How can a small helical protein grip a surface where greasy side chains lie among charged ones? Covering nonpolar atoms is usually favorable, but a charge stripped of its water needs a new partner. This site, on a HEAT domain containing protein from Sporomusaceae, poses both problems.

Target sequence: MLIPWEIVAEDSEEARNLVEKLLEVAASDPLILSEIMRGVLHEDPCIKMQAASMVEKVTRVRPLFLTPYRRVLLNEFSKINQPGVRRQVAVLYGRIMWDEWEMKQVVVLLSQWIETQEDEESVKNSIESLHKLAMQKEWILPKFRECLVKTIEHGNPGISSLANEILHLL

Starting minibinder, 81 residues: SEEEEEEESEEVKRDILFVLEYIKKETNDDEIYELAEELMELIREKDLSLKELRKIFNDLILAPPEEIKKVIKRHVKFLKQ

The two are predicted to dock like this:
Amino acid sequence: MLIPWEIVAEDSEEARNLVEKLLEVAASDPLILSEIMRGVLHEDPCIKMQAASMVEKVTRVRPLFLTPYRRVLLNEFSKINQPGVRRQVAVLYGRIMWDEWEMKQVVVLLSQWIETQEDEESVKNSIESLHKLAMQKEWILPKFRECLVKTIEHGNPGISSLANEILHLL
Amino acid sequence: SEEEEEEESEEVKRDILFVLEYIKKETNDDEIYELAEELMELIREKDLSLKELRKIFNDLILAPPEEIKKVIKRHVKFLKQ
């Protein structure tokens, strides 16, 4: 089944209604999620952004649906620089289990995204995902603390405040 | 090919083990934890076909949270036969 991305990517009531129906079906049909994942790699920035939002929403309730897509997350989604897409993709890295080798790559990626600080929400979401990973693997904690310290020092006020709060809870 | 099917079987097996590890980490139910560990051990020990592995994987990821215990228990029981 092909998703009518021309409609889905619009800022319209028709688009919102279709998205809602697709999200319901995708929560019980991994093939629909597979089609949405392809939209994240679409050439159209509006489609990419809507698809990334939809992936985030489905995997919020069905995080295990991401399990077959670890390579796509590492090798394809990691290269998307569009802020609206990165905001959503950053959340996904904290939702699933990674093997040791994969985890090292994810930690590097999220650390880099935190340090660029171009988009506040992308940075906050990257911090939250790296935090979840650090709670899973103790060896990540020193790198996570380093990222938080740098964030406090470089400091957009909202991001610096978040980083400081997390650092004092570690 | 036989090599492609074997490689795909190992990939699906790896995915199942990741799913079960996630379930163990998220659950507060000791029975679910123990069943998930038991299923992981059975999957490592048994020589399962790609078709059998795909069924286990799909059942696990499609199960609603309230049914996950039954799903795991069913597969453990079947593999112990």

Every structure here is predicted, and every binding outcome is inferred from those predictions rather than measured.

The target offers nonpolar Pro30, Leu64, Phe65, Pro68, Met97 and Trp98 alongside polar Thr67 and Gln136 and charged Arg70, Arg71 and Asp99. The binder faces them with helices 1 and 3. Each variant is made from the working design, the best so far, and compared with it.

## Variant 1: E21F/L62I

Problem: What happens when E21F adds an aromatic ring to helix 1 and L62I reshapes a side chain on helix 3?

Solution: Computed binding goes down. Binder Glu21 only grazes target Met97, while binder Leu62 rests on target Pro30. The variant has no reliable modelled placement, so contacts cannot explain the loss.

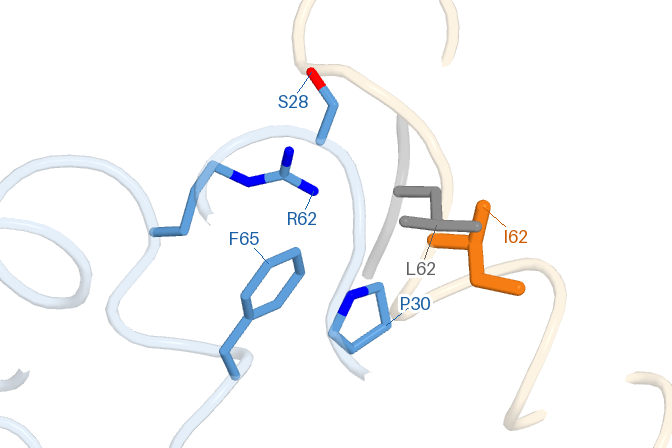
L62I is shown with the old side chain in gray, the new one in orange, and target Ser28, Pro30, Arg62 and Phe65 in blue. Each close-up shows one of several predicted models, with close polar atoms joined by dashes; a bond that most other predictions lack is treated as absent in the text.

## Variant 2: V19Y

Problem: How does V19Y, a larger side chain on helix 1, fare?

Solution: It is predicted to be harmful. Binder Val19 sits against target Leu64 and Thr67. Tyrosine may be too bulky for that space, although the variant's position is too uncertain to show a clash.

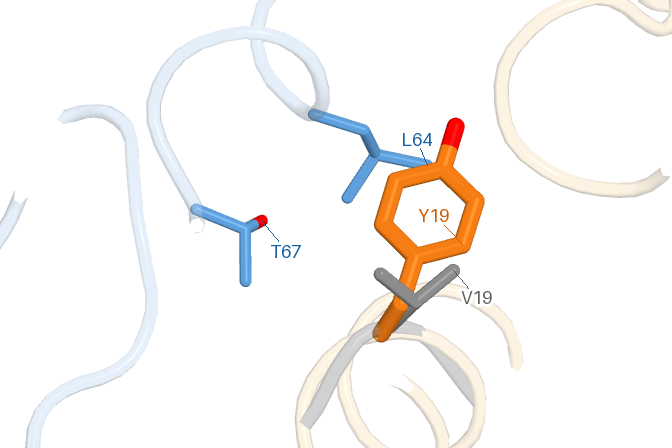
V19Y is overlaid on the earlier design's pose, beside target Leu64 and Thr67.

## Variant 3: V19L/I61E

Problem: What follows from V19L/I61E, which adds a carbon on helix 1 and a charge on helix 3?

Solution: Predicted affinity is lower. Binder Val19 meets target Leu64 and Thr67, and binder Ile61 touches target Phe65 while making a backbone hydrogen bond to target Arg62. A carboxylate may suit that aromatic neighbor poorly, but the variant cannot be placed confidently and either substitution could be responsible.

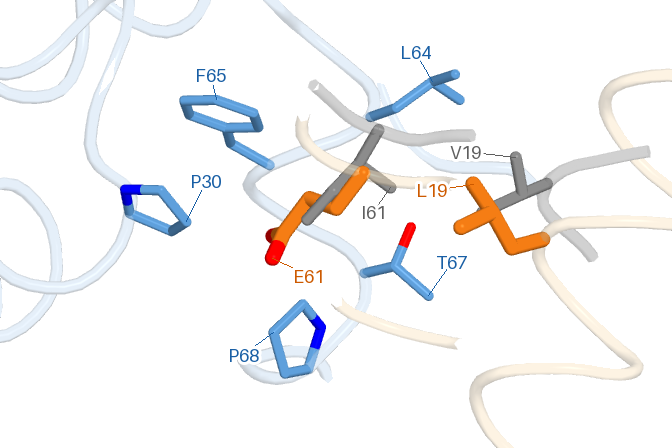
V19L and I61E appear with target Pro30, Leu64, Phe65, Thr67 and Pro68.

## Variant 4: F18L/Y22H

Problem: F18L/Y22H shrinks two side chains on helix 1. Which way does computed binding move?

Solution: It goes up sharply, and this becomes the working design. Binder Leu18 keeps phenylalanine's contacts with target Arg70, Met97 and Trp98 but leaves Asp99. Binder His22 stays on target Leu64 and trades Pro63 for Met97. Smaller side chains may let the helix sit more comfortably, though neither substitution can be credited alone.

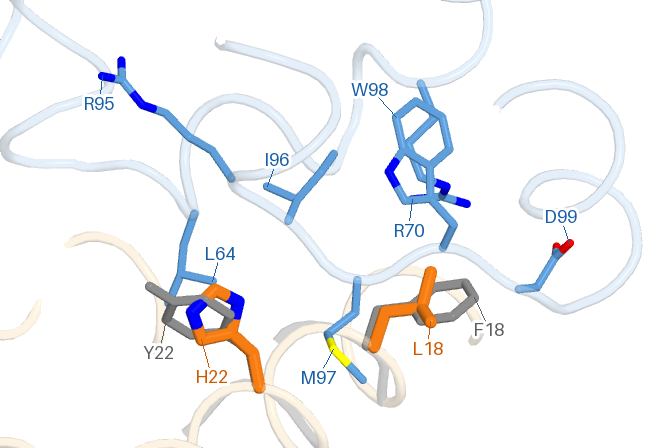
F18L and Y22H are shown among target residues including Leu64, Arg70, Met97, Trp98 and Asp99.

## Variant 5: D15N

Problem: What does D15N do by turning a helix 1 acid into an amide?

Solution: It is predicted to strengthen binding and is carried forward. Binder Asp15 forms a salt bridge with target Arg70, whereas asparagine makes a hydrogen bond. Both touch target Thr67, which binder Leu18 now reaches too. A neutral amide plausibly costs less to remove from water while still giving the arginine a partner.

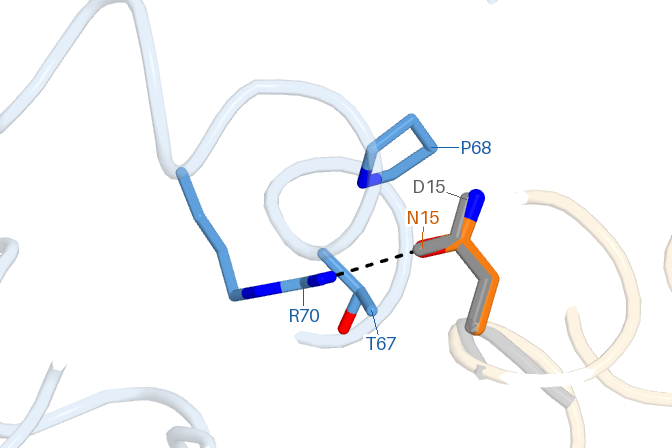
D15N is drawn beside target Thr67, Pro68 and Arg70.

## Variant 6: V19Q/K25R

Problem: How does helix 1 take V19Q/K25R, a new amide and a different positive group?

Solution: Predicted affinity is much lower. Binder Gln19 still meets target Leu64 and Thr67, and binder Arg25, like lysine, touches target Gln136. Elsewhere, binder His22 gains target Pro63 and binder Leu62 loses target Phe65. Burying a polar group in valine's place may be costly, but this pair alone cannot establish that.

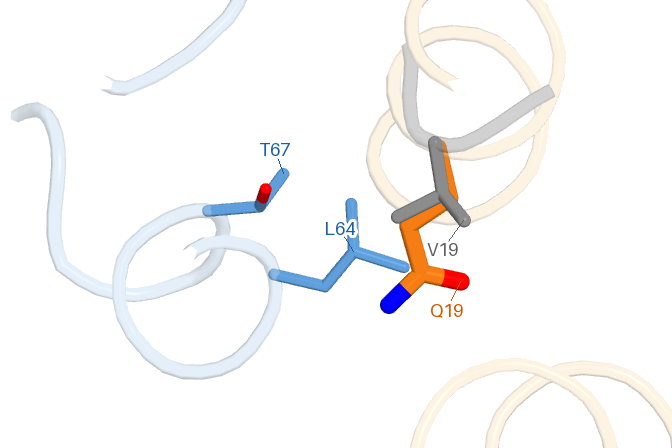
V19Q is shown with target Leu64 and Thr67.

## Variant 7: F57Y/I61V

Problem: On helix 3, F57Y adds a hydroxyl and I61V removes a carbon. What results?

Solution: The pair is predicted to weaken binding. Binder Phe57 lies against target Pro68, while tyrosine only brushes that area. Binder Val61 keeps target Phe65 but loses Leu64. Looser packing seems to outweigh its new backbone hydrogen bond to target Arg62 and a contact between binder His22 and target Pro63.

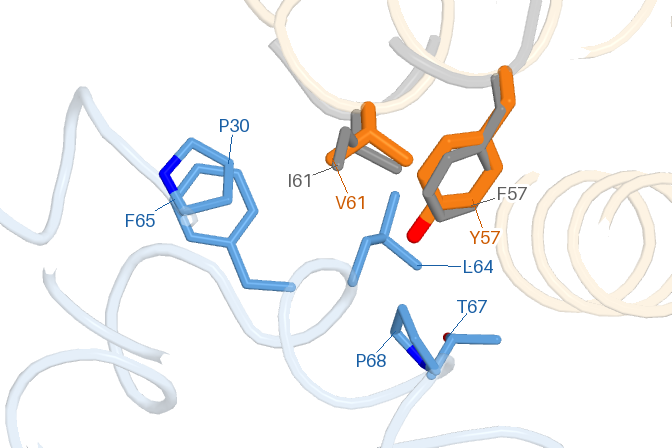
F57Y and I61V appear with target Pro30, Leu64, Phe65, Thr67 and Pro68.

## Variant 8: V19E

Problem: What if V19E puts a negative charge on helix 1?

Solution: Computed binding drops steeply, and no dependable complex emerges. Valine's neighbors, target Leu64 and Thr67, offer no positive charge, so glutamate would probably shed water with little compensation.

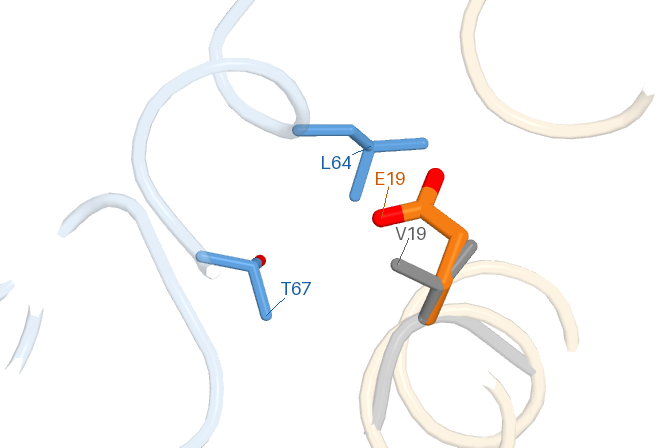
V19E is superimposed on the earlier design's pose, next to target Leu64 and Thr67.

## Variant 9: E21I/I61F

Problem: How does E21I/I61F fare, with more nonpolar surface on helices 1 and 3?

Solution: It is predicted to be very harmful. In the working design, binder Glu21 touches target Met97, and binder Ile61 fits against target Leu64 and Phe65. A rigid ring might crowd that spot, but the variant's placement is uncertain and neither substitution is isolated.

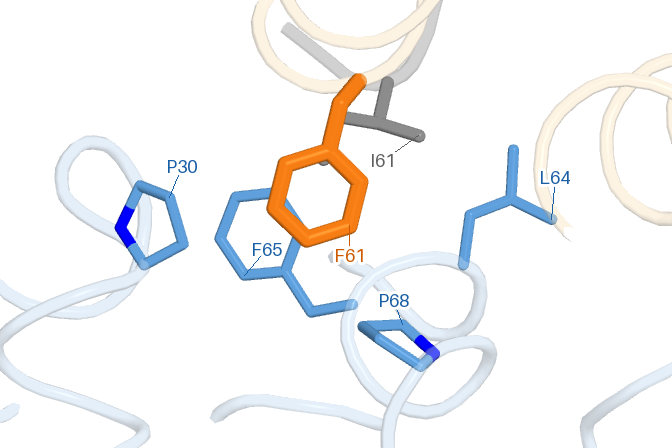
I61F is drawn with target Pro30, Leu64, Phe65 and Pro68.

## Variant 10: I43V

Problem: What comes of trimming a helix 2 side chain with I43V?

Solution: It is predicted to be harmless, with no gain, so the working design stays. Neither side chain holds a steady target contact, which fits the outcome. Binder Glu21 loses target Met97 at no apparent cost.

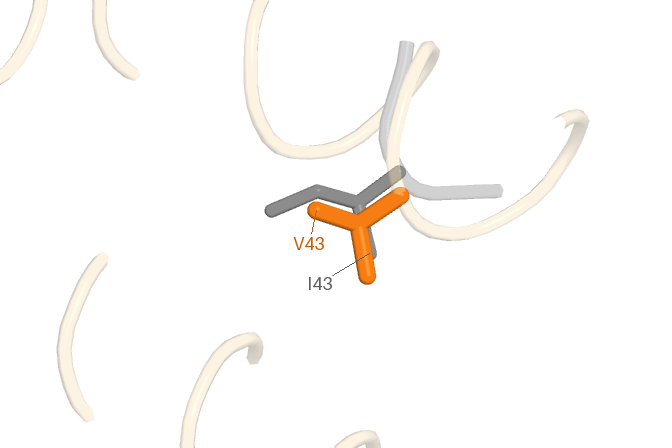
I43V is shown with no target residue near enough to draw.

## Variant 11: E11I

Problem: What is the effect of E11I, which removes a charge from helix 1?

Solution: Predicted affinity is about the same, and glutamate stays. Binder Glu11 only skims target Arg71, and isoleucine finds no lasting partner. Binder Arg14 leaves the like charges of target Arg70 and Arg71 and touches Asp99, while binder Glu21 loses target Met97. These shifts may be minor or may cancel.

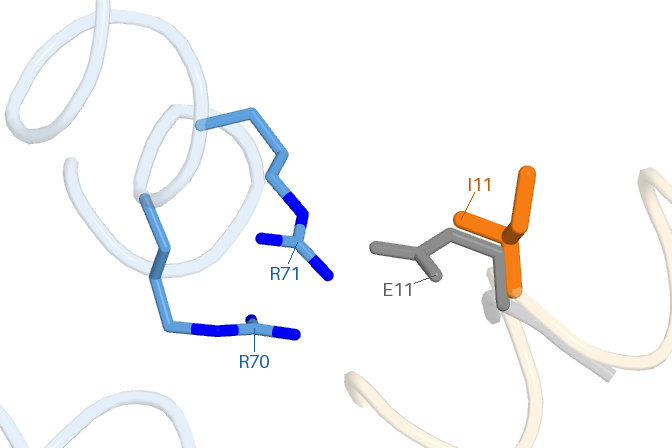
E11I appears beside target Arg70 and Arg71.

## Variant 12: L18V/F57I

Problem: L18V/F57I puts smaller, beta-branched residues on helices 1 and 3. What happens?

Solution: Computed binding falls a long way. Binder Val18 keeps target Thr67, Arg70 and Met97 but misses Trp98, and binder Ile57 loses target Pro68. Among other shifts, binder Asn15 slips off target Thr67. Both replacements may lack reach, though their shares are unknown.

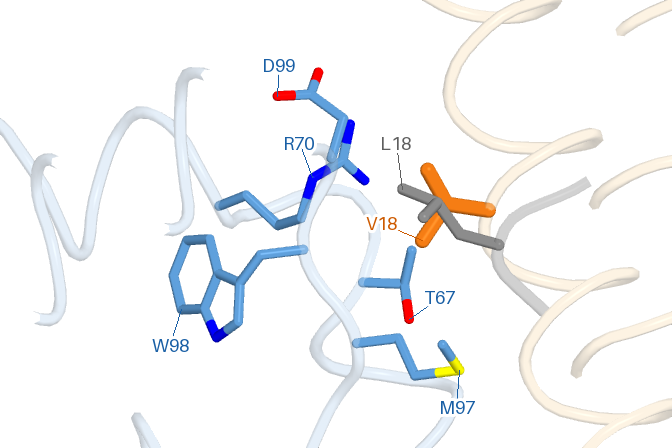
L18V is shown with target Thr67, Arg70, Met97, Trp98 and Asp99.

## Variant 13: L18F/F57E

Problem: What if L18F restores the original ring while F57E replaces another with an acid?

Solution: The pair is predicted to weaken binding greatly. Binder Phe18 gives up target Thr67 and Met97 and picks up Asp99. Binder Glu57 hardly reaches target Pro68. New contacts from binder Ile61 and Leu62 apparently cannot repay the lost packing.

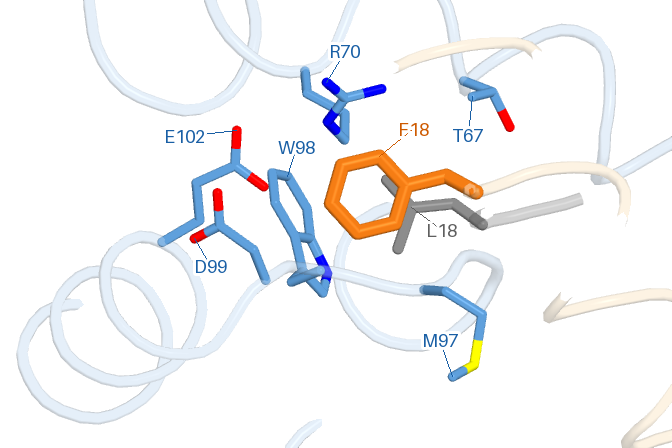
L18F is drawn among target Thr67, Arg70, Met97, Trp98, Asp99 and Glu102.

## Variant 14: L18P/K25R

Problem: How does L18P/K25R, with proline and arginine on helix 1, compare?

Solution: Predicted affinity is far lower. Binder Pro18 loses target Trp98 and only grazes leucine's other partners, although binder Arg25 adds target Met97. Proline is the likelier cause, since it is short and lacks the backbone NH that a helix uses for hydrogen bonding.

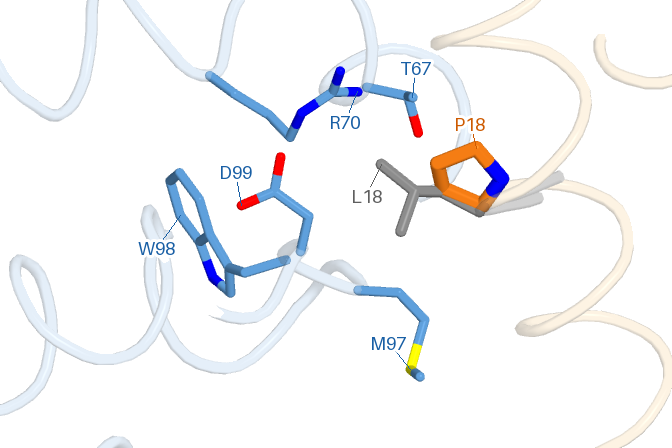
L18P appears with target Thr67, Arg70, Met97, Trp98 and Asp99.

## Variant 15: K25R

Problem: What does K25R do alone?

Solution: Computed binding is essentially unchanged, so the substitution is not kept. Binder Arg25 retains target Gln136 and adds a hydrogen bond to the backbone of target Met135, perhaps merely replacing one to water. This points to V19Q and L18P as the main liabilities in variants 6 and 14.

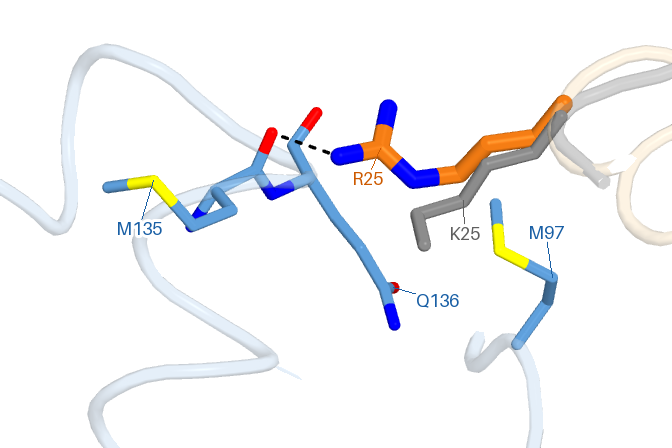
K25R is shown beside target Met97, Met135 and Gln136.

## Variant 16: R14Q/E21D

Problem: R14Q/E21D removes a positive charge and shortens an acid on helix 1. What follows?

Solution: This is predicted to be strongly harmful. Binder Arg14 lies near the like charges of target Arg70 and Arg71, but glutamine makes no steady contact. Binder Asp21 loses target Met97, binder Leu18 loses target Trp98, and binder Lys25 approaches target Lys137. Lost packing and new repulsion may outweigh any relief.

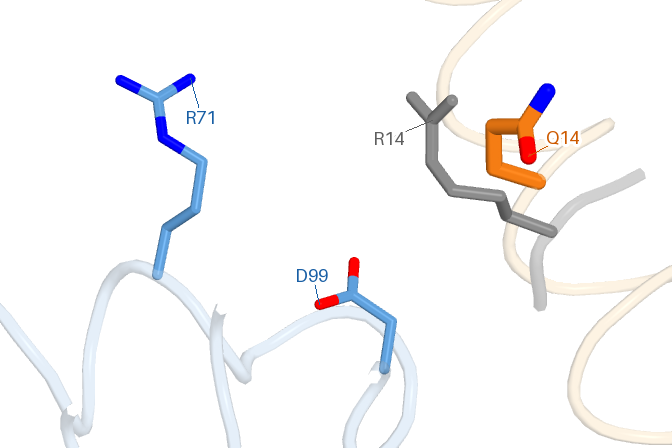
R14Q is drawn with target Arg71 and Asp99.

## Variant 17: K25Y/L62M

Problem: What results from K25Y/L62M, a ring on helix 1 and a flexible nonpolar chain on helix 3?

Solution: The pair is predicted to be helpful and is kept. Binder Tyr25 retains target Gln136 and adds Met97, which binder Glu21 releases. Binder Met62 holds leucine's partners, target Pro30 and Phe65. The ring may cover more surface, or methionine may fit more snugly, but their effects are not separated.

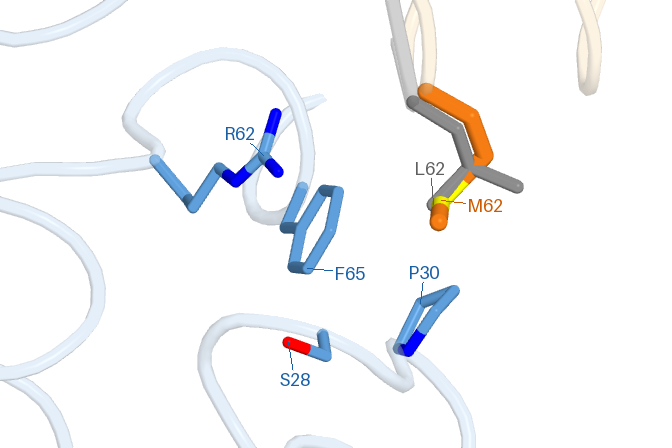
L62M appears with target Ser28, Pro30, Arg62 and Phe65.

## What the predictions favor

The best design is variant 17, which carries D15N/F18L/Y22H/K25Y/L62M. Its interface is confidently modelled, and its predicted affinity is far higher than the starting design's.

Final sequence: SEEEEEEESEEVKRNILLVLEHIKYETNDDEIYELAEELMELIREKDLSLKELRKIFNDLIMAPPEEIKKVIKRHVKFLKQ

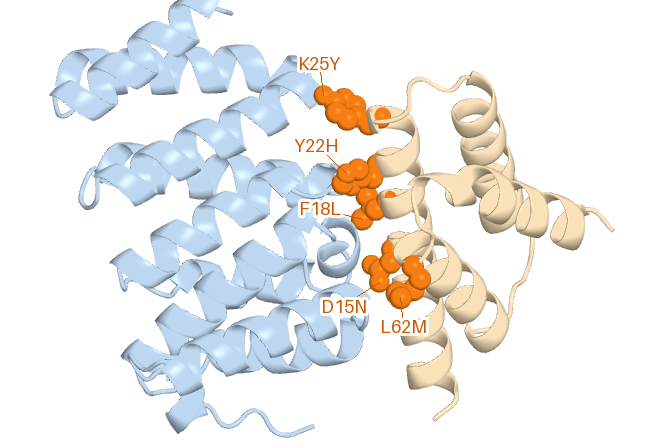
The final complex shows the target in pale blue, the binder in pale orange, and side chains that differ from the start as orange spheres.

On binder helix 1, the predictions favor closely fitted, moderately sized side chains: Leu18 against target Arg70, Met97 and Trp98, Val19 against target Leu64 and Thr67, and His22 against target Leu64 and Met97. At binder position 15, they prefer a neutral amide to an acid as the partner of target Arg70.

On binder helix 3, they favor nonpolar packing: Phe57 on target Pro68, Ile61 on target Leu64 and Phe65, and Met62 on target Pro30 and Phe65. Binder Met62 is supported only jointly with aromatic Tyr25, which covers target Met97 and Gln136, just as the gain from binder Leu18 is shared with His22.

The predictions argue most directly against bulky, polar or charged residues at binder position 19. Paired substitutions also warn against proline, valine or phenylalanine at binder position 18, against replacing binder Phe57 or Ile61, and against R14Q/E21D. An extra hydrogen bond or one less repulsion need not raise computed binding, so preserve the fitted packing first.